Fitting a minibinder to a bacterial nuclear transport factor 2 family protein

The surface this binder covers, on a bacterial nuclear transport factor 2 family protein, is built from helices, strands and loops. It mixes aromatic and aliphatic side chains with charged ones, and an 80-residue minibinder lies against it using its first and third helices. All structures and binding changes described here are computed, with none measured in the lab.

Target sequence: MSLSIQHQLSDKNESEQCAILSDILNRLFIGDIAVETLFRADYQQNTDGKTLDLVDFKQHVSFLRQHVSKIQFNVVDVCLHENRLGERHFVTITHLDQTESQLEVYMFIRFRDQKIESTHEVTRLISGNIIDRELASAVA

Starting binder sequence: GAFERELDELARIVGRVQDLIEAGGPHYARAMRIAERLLRRIRRAERAGHAEDNSLQIIAFKARSDHKWLRRELARQRAQ

Folding the sequences together gives this model.
Amino acid sequence: MSLSIQHQLSDKNESEQCAILSDILNRLFIGDIAVETLFRADYQQNTDGKTLDLVDFKQHVSFLRQHVSKIQFNVVDVCLHENRLGERHFVTITHLDQTESQLEVYMFIRFRDQKIESTHEVTRLISGNIIDRELASAVA
Amino acid sequence: GAFERELDELARIVGRVQDLIEAGGPHYARAMRIAERLLRRIRRAERAGHAEDNSLQIIAFKARSDHKWLRRELARQRAQ
Repeated sequence: MSLSIQHQLSDKNESEQCAILSDILNRLFIGDIAVETLFRADYQQNTDGKTLDLVDFKQHVSFLRQHVSKIQFNVVDVCLHENRLGERHFVTITHLDQTESQLEVYMFIRFRDQKIESTHEVTRLISGNIIDRELASAVA
Repeated sequence: GAFERELDELARIVGRVQDLIEAGGPHYARAMRIAERLLRRIRRAERAGHAEDNSLQIIAFKARSDHKWLRRELARQRAQ
């Protein structure tokens, strides 16, 4: 049985939790972690006012892998309490032409039965192309 | 060149659609009309030989996703 995000973060200090969650997000994007091991089938995401489901999320991740050179996630704030996780992270997108965009993401995550049931997130473009704003939230 | 200027304009229009989505349900009909015009311009650029441009493909993905989402939400609102 794989360890849930809640189990991996338990009994860790904040710095350790940020590093673990950063690793999970980075590995999820490159396909090293199967989406179904972390997310419920009935997953719902609200990103900047749009509600998306697991199919939409998987299509977005697949699209990103094909259209950017690299995406890197860096979690800088995390708070876990019972079935709720609040976190803030930065996303750096490197495009095929090597230009970069950076975004800040604020996210609240709810778990059910040790998997992600829903996320609510907002994104903020720090630098780069405005179109990248929606790309940064692909990986909860 | 002319295509690069069009890409910049298309990106701005994507931003307008997103702003209206974030503003909430009363704005979805306007967002939808803008998204439809956006898609027509995207298809024109594709037919003009730019279909394989990576930036245009990213813009098109977002625009088509927003259009599909808005269609669903507007249908839901009308069913109320």

Each mutant is made from the working design, the best binder so far, and is compared with it. Changes are always to the binder, and the starting sequence is the first working design.

What happens with Ile59Phe and Trp69Glu, both in helix 3?

Prediction: Affinity is computed to be much lower, and the binder cannot be placed reliably. Ile59 normally rests against target Ile131, while Trp69 covers target Lys50 and hydrogen bonds to the backbone of target Thr51. Glutamate offers no comparable flat surface, but either change could be responsible.

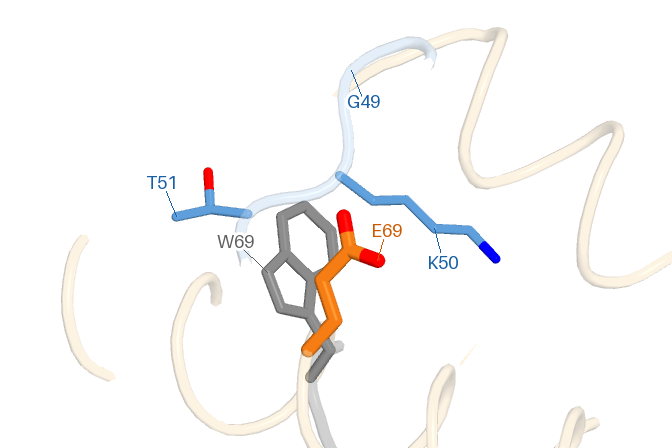
Trp69Glu beside target Gly49, Lys50 and Thr51, with the old side chain gray, the new one orange and target residues blue. Here and below, any dashes link polar atoms that lie close in one sampled model; the discussion ignores those that don't recur across predictions.

How does Ala11Glu in helix 1 fare with Phe61Leu and Asp66Leu in helix 3?

Prediction: The combination is computed to be very unfavorable, with no dependable pose. In the working design, Ala11 grazes target Asn129 and Ile130, Phe61 lies against target His60 and Phe63, and Asp66 forms a salt bridge with target Lys50. Losing both a ring and a charge pair may explain the result.

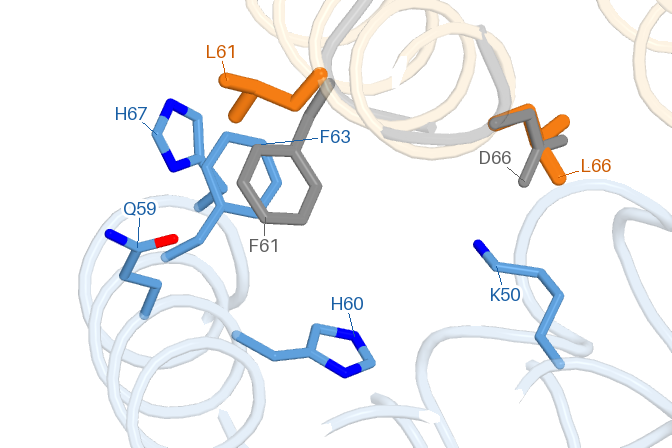
Phe61Leu and Asp66Leu, laid onto the earlier pose, with target Lys50, His60 and Phe63.

What do Gln57Met and Phe61Trp do in helix 3?

Prediction: Predicted affinity decreases sharply. Methionine still touches target His67 but lacks glutamine's hydrogen bond to it. Tryptophan keeps target Phe63 while trading His60 for Gln59. Binder Asn54 and Ile58 also lose contacts with target His67, suggesting a poorer fit along this stretch.

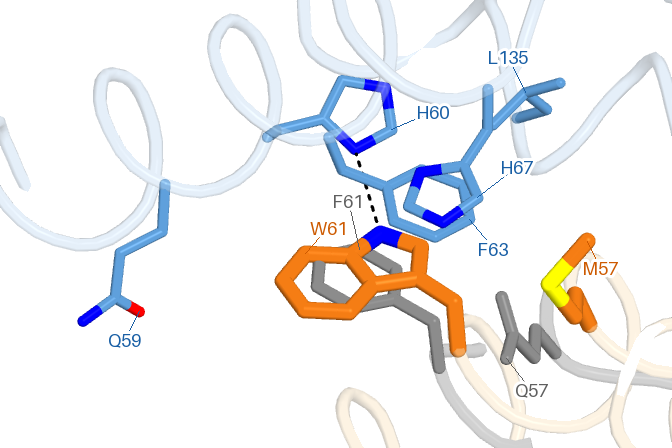
Phe61Trp and Gln57Met with target Gln59, His60, Phe63 and His67.

What about Asn54Gly with Phe61Tyr, in the same helix?

Prediction: Predicted affinity is lower. Tyrosine keeps target His60 and Phe63 and adds Ala138. Glycine gives up asparagine's packing against target His67 and Leu96 and its hydrogen bond to the His67 backbone. That loss is a plausible cause, though the changes are not separated.

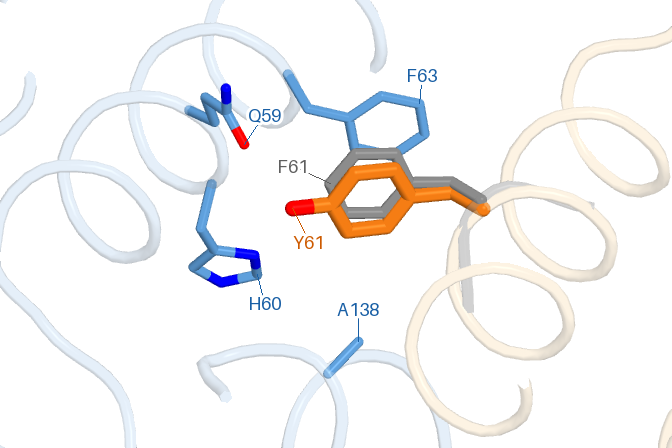
Phe61Tyr with target His60, Phe63 and Ala138.

How does the binder respond to Val14Ile in helix 1 and Ile58Ala in helix 3?

Prediction: Modelled affinity falls steeply. Ile14 only brushes target Glu134. Ile58 spans target Phe63, His67 and Leu135, whereas alanine reaches only Leu135, probably leaving a nonpolar gap. Binder Asn54 loses contacts too.

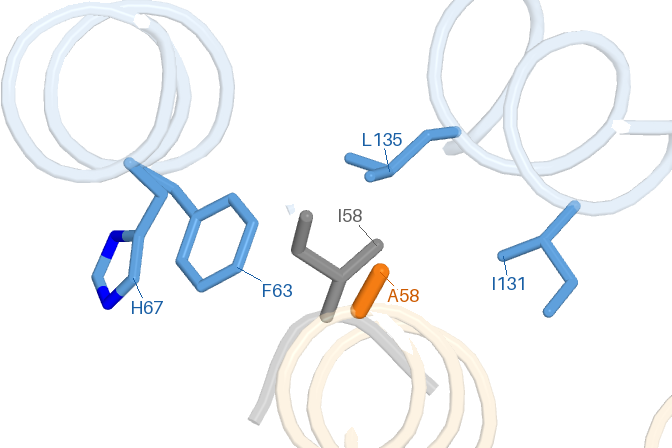
Ile58Ala with target Phe63, His67 and Leu135.

What follows from Ile59Leu and Arg72Tyr in helix 3?

Prediction: Predicted affinity is essentially unchanged, and the working design stays. Leucine, similarly sized and nonpolar, meets target Ile131 as isoleucine does. Tyrosine finds no lasting partner, but Arg72 only skims target Asp56 here, so there seems little to lose.

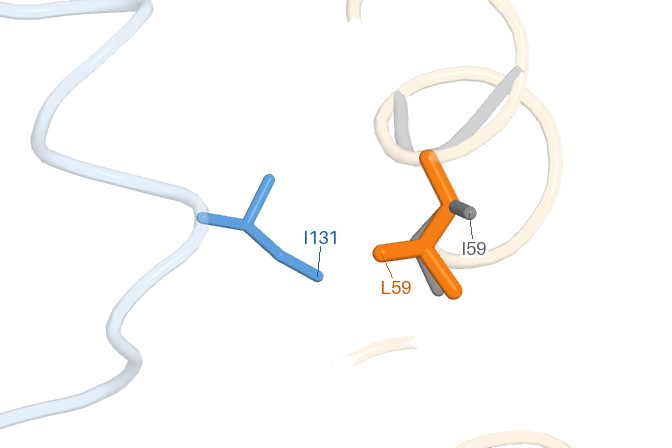
Ile59Leu with target Ile131.

What is the effect of Gln18Ala and Glu22Asp in helix 1?

Prediction: Expected affinity is far lower. Alanine cannot make glutamine's hydrogen bond to the backbone of target Asp48. Asp22 retains the salt bridge to target Arg133 but no longer lies against Asp48. Together, the shorter side chains appear to let go of this target loop.

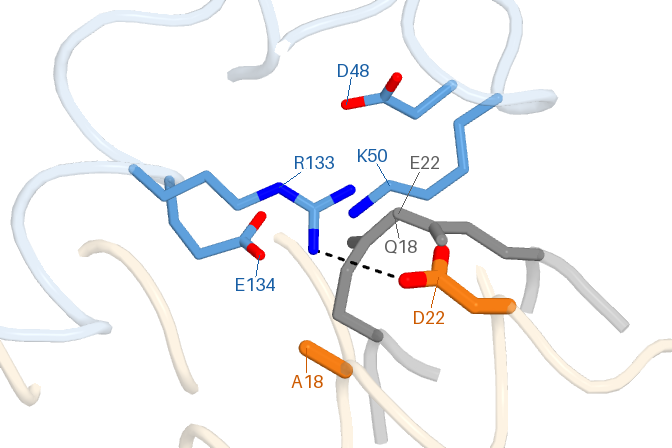
Gln18Ala and Glu22Asp with target Asp48, Arg133 and Glu134.

What does Phe61Val do alone?

Prediction: Predicted affinity decreases. Valine touches target Phe63 and Ala140 but loses His60. A small branched side chain probably fills this site less well than phenylalanine, although the tyrosine and tryptophan mutants show that a ring is no guarantee when other residues also change.

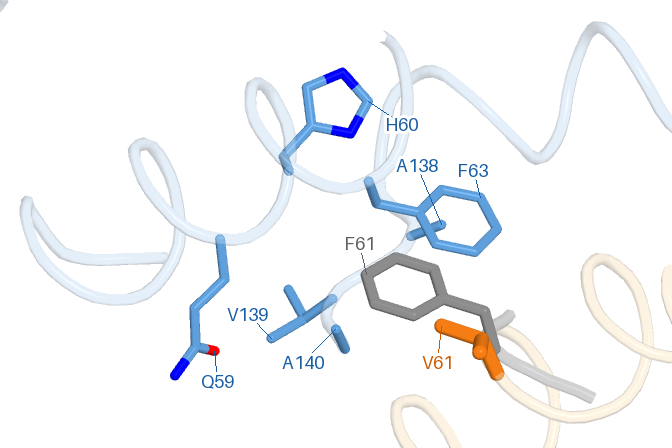
Phe61Val with target His60, Phe63 and Ala140.

And Asp19Ser in helix 1, together with Phe61Ile and Lys62His in helix 3?

Prediction: This mutant is computed to be strongly unfavorable, and its pose is uncertain. It removes the Phe61 ring, the lysine that pairs with target Glu134, and an aspartate lying near target Arg133. Without reliable new contacts, the loss cannot be divided among them.

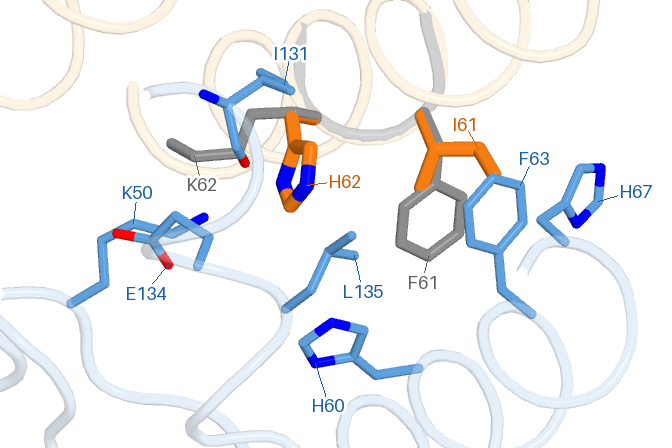
Phe61Ile and Lys62His, laid onto the earlier pose, with target His60, Phe63 and Glu134.

How do Ala11Tyr, Phe61Tyr and Asp66Ser fare together?

Prediction: The mutant has lower predicted affinity. Tyr11 reaches target Ile131, and Tyr61 adds a hydrogen bond to target His60. Meanwhile binder Ile59 leaves Ile131, and Ser66 holds target Lys50 by a hydrogen bond in place of a salt bridge. These mixed contacts give no clear explanation.

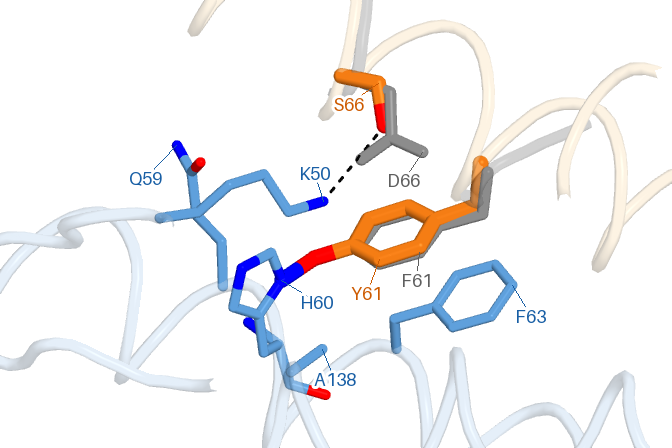
Phe61Tyr and Asp66Ser with target Lys50, His60 and Phe63.

What does Ser55Arg do alone, in helix 3?

Prediction: Predicted affinity increases, and this mutant becomes the working design. Serine has no stable target contact and arginine merely grazes target Asn129, so direct contact hardly explains the gain. In the updated model, binder Gln18 hydrogen bonds to target Glu134, binder Lys62 rests on target Ile131, and binder Arg72 pairs with target Asp56.

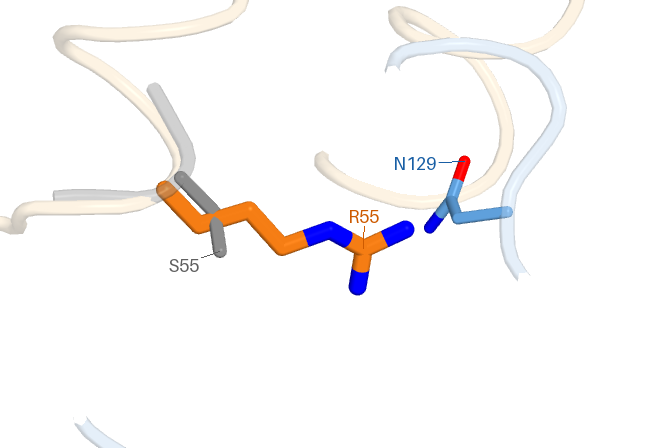
Ser55Arg with target Asn129.

What happens when Glu22Tyr and Phe61Leu are added?

Prediction: Predicted affinity is much lower. Tyrosine stays against target Asp48 but, being uncharged, forfeits the salt bridge to target Arg133. Leucine keeps target Phe63 without His60, and binder Ile58 slips from target Phe63 and His67 toward Ile131. Both helices may contribute to the loss.

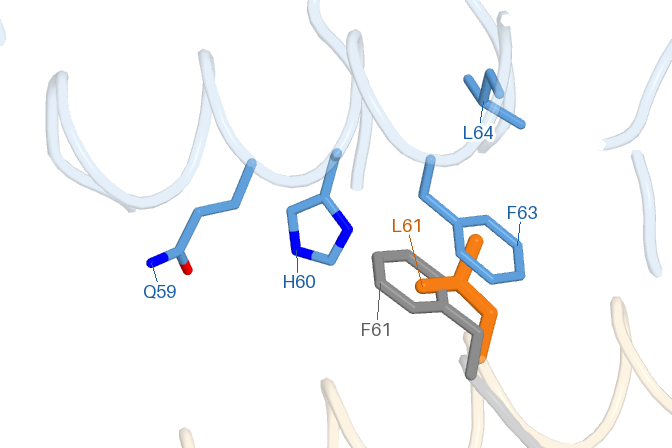
Phe61Leu with target His60, Phe63 and Leu64.

What about Gln18Glu, Phe61Asn and Lys62His?

Prediction: A large decrease in predicted affinity follows. Glu18 replaces a hydrogen bond to target Glu134 with a nearby like charge, and small, polar Asn61 loses target His60. His62 contacts target Ile131, Glu134 and Leu135, but the set as a whole still fares poorly.

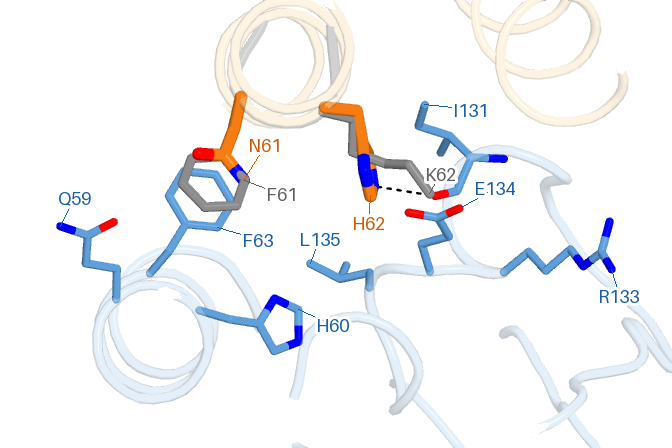
Lys62His and Phe61Asn with target His60, Phe63, Ile131, Glu134 and Leu135.

How do Ile21Gln and Glu22Tyr behave in helix 1?

Prediction: The pair is computed to be highly unfavorable. Ile21 normally leans on target Lys50, and Glu22 engages target Asp48 and Arg133. Neither replacement holds a steady contact, and the binder shifts, suggesting that these positions help anchor helix 1.

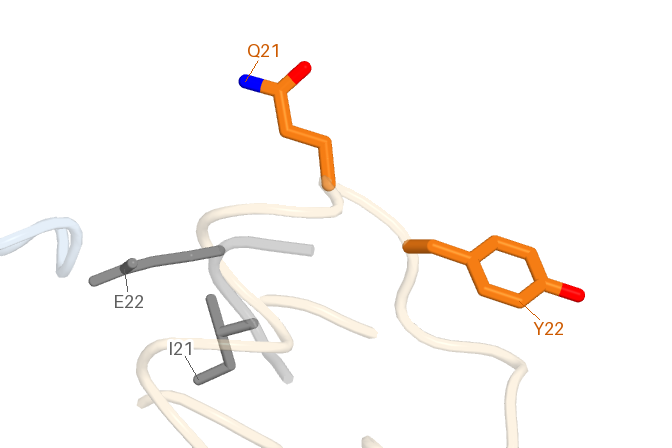
Glu22Tyr and Ile21Gln, with the old binder laid onto the new pose.

What comes of Ile58Arg, Ser65Asp and Arg72Lys in helix 3?

Prediction: Modelled affinity decreases. Arg58 gains a salt bridge to target Asp132 but loses target His67. Asp65 pairs with target Lys50 yet sits near the negative target Glu134, and Lys72 drops the bridge to target Asp56. The new charge pairs may not repay the repulsion and lost contacts.

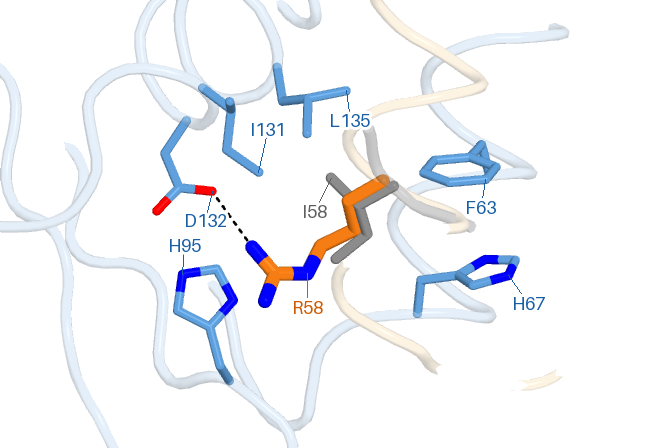
Ile58Arg with target Phe63, His67, His95 and Asp132.

What results from Gln18Tyr, Asn54Tyr and Arg72Lys?

Prediction: Predicted affinity drops greatly, and no trustworthy pose emerges. The original residues make polar contacts with target Glu134, His67 and Asp56, respectively. Bulky tyrosines may not fit where the amides sit, but that remains a guess.

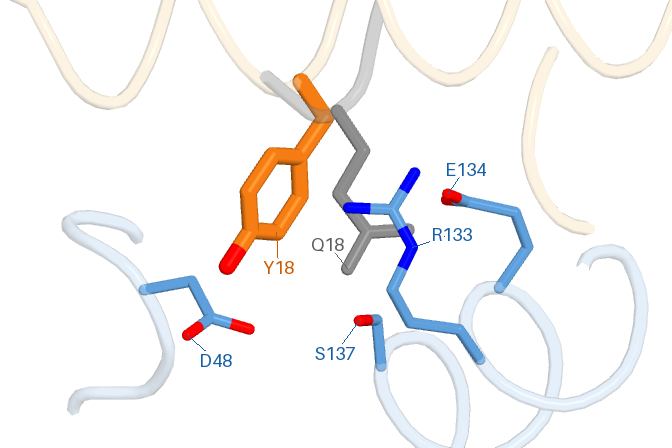
Gln18Tyr with target Asp48, Arg133 and Glu134.

What does Gln18Glu do by itself?

Prediction: Predicted affinity stays about level, and the change is not kept. Glu18 loses the hydrogen bond to target Glu134 and takes over the salt bridge to target Arg133 from binder Glu22. This suggests that the earlier mutant containing Gln18Glu suffers mainly from its changes at positions 61 and 62.

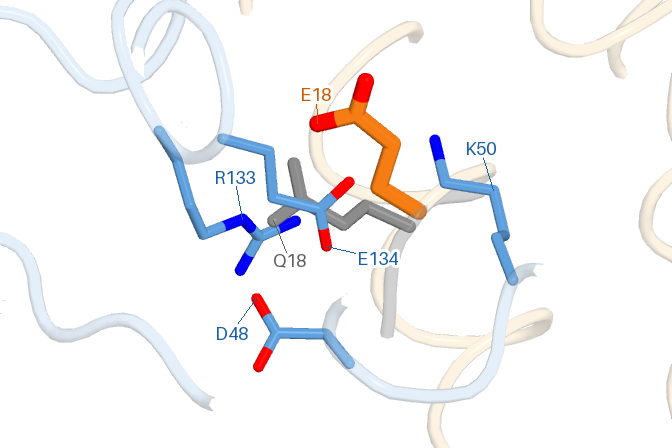
Gln18Glu with target Arg133 and Glu134.

How does Gly15Ala in helix 1 fare with Asp66Asn in helix 3?

Prediction: Predicted affinity is higher, and both changes join the working design. Alanine settles against target Ile130, which glycine scarcely reaches, and it generally suits helices better. Asn66 holds target Lys50 through a hydrogen bond, so a salt bridge appears dispensable there. Binder Asp19 also pairs with target Arg133. Neither change can be credited alone.

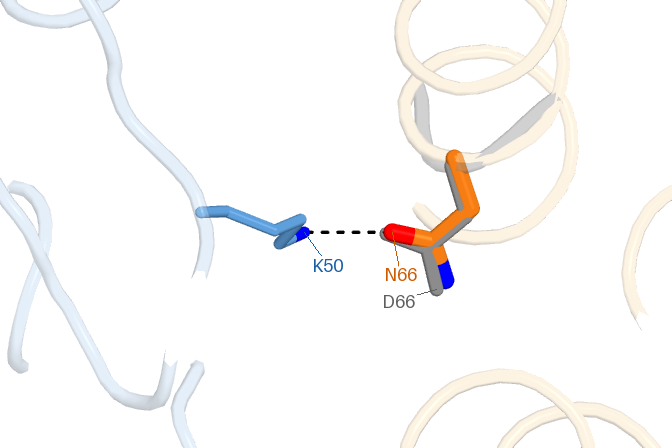
Asp66Asn with target Lys50.

What happens with Glu22Ser, Lys62Phe and Trp69Phe?

Prediction: The combination is computed to be favorable and is carried forward. Ser22 gives up the bridge to target Arg133, but it hydrogen bonds to the backbone of target Asp48 and removes a negative charge near that residue and target Glu134. Phe62 trades lysine's hydrogen bonds to the target backbone for packing against target His60, Glu134 and Leu135. Phe69 loses tryptophan's hydrogen bond but covers target Lys50 and Thr51. Less repulsion and better packing may both contribute.

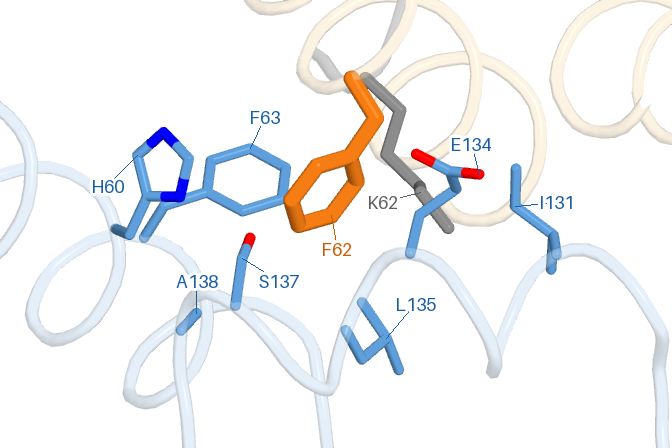
Lys62Phe with target His60, Glu134 and Leu135.

The best design overall carries Gly15Ala, Glu22Ser, Ser55Arg, Lys62Phe, Asp66Asn and Trp69Phe. Its predicted affinity is far higher than that of the starting binder, and its interface is modelled with confidence.

Final binder sequence: GAFERELDELARIVARVQDLISAGGPHYARAMRIAERLLRRIRRAERAGHAEDNRLQIIAFFARSNHKFLRRELARQRAQ

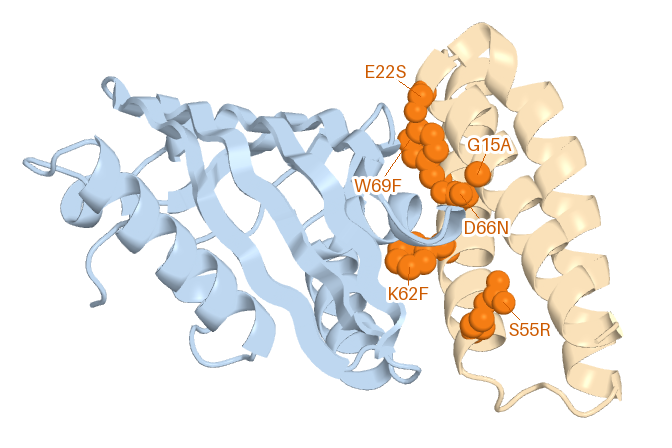
The final complex, with the target pale blue, the binder pale orange and side chains that differ from the start as orange spheres.

Against this target, the predictions favor a nonpolar center on binder helix 3: Ile58 against target Phe63 and His67, Phe61 against target His60 and Phe63, Phe62 against target Leu135, and isoleucine or leucine at position 59 against target Ile131. Around it they favor neutral hydrogen bonders, with binder Asn54 and Gln57 at target His67, and binder Ser65 and Asn66 at target Lys50. Binder Ile21 and an aromatic residue at position 69 flank that lysine. Helix 1 does well with Ala15 against target Ile130, Asp19 paired with target Arg133, and Gln18 and Ser22 bonded to the backbone of target Asp48. Arginine at binder position 55 is the only gain shown in isolation, and its cause is unclear.

The predictions disfavor every mutant that replaces binder Phe61, though only valine is tested alone. They also disfavor combinations that shrink or charge binder Ile58, replace its neighbors Asn54 or Gln57, or put tyrosine at position 22 or glutamate at position 69. They favor keeping the central packing intact over trading it for extra salt bridges.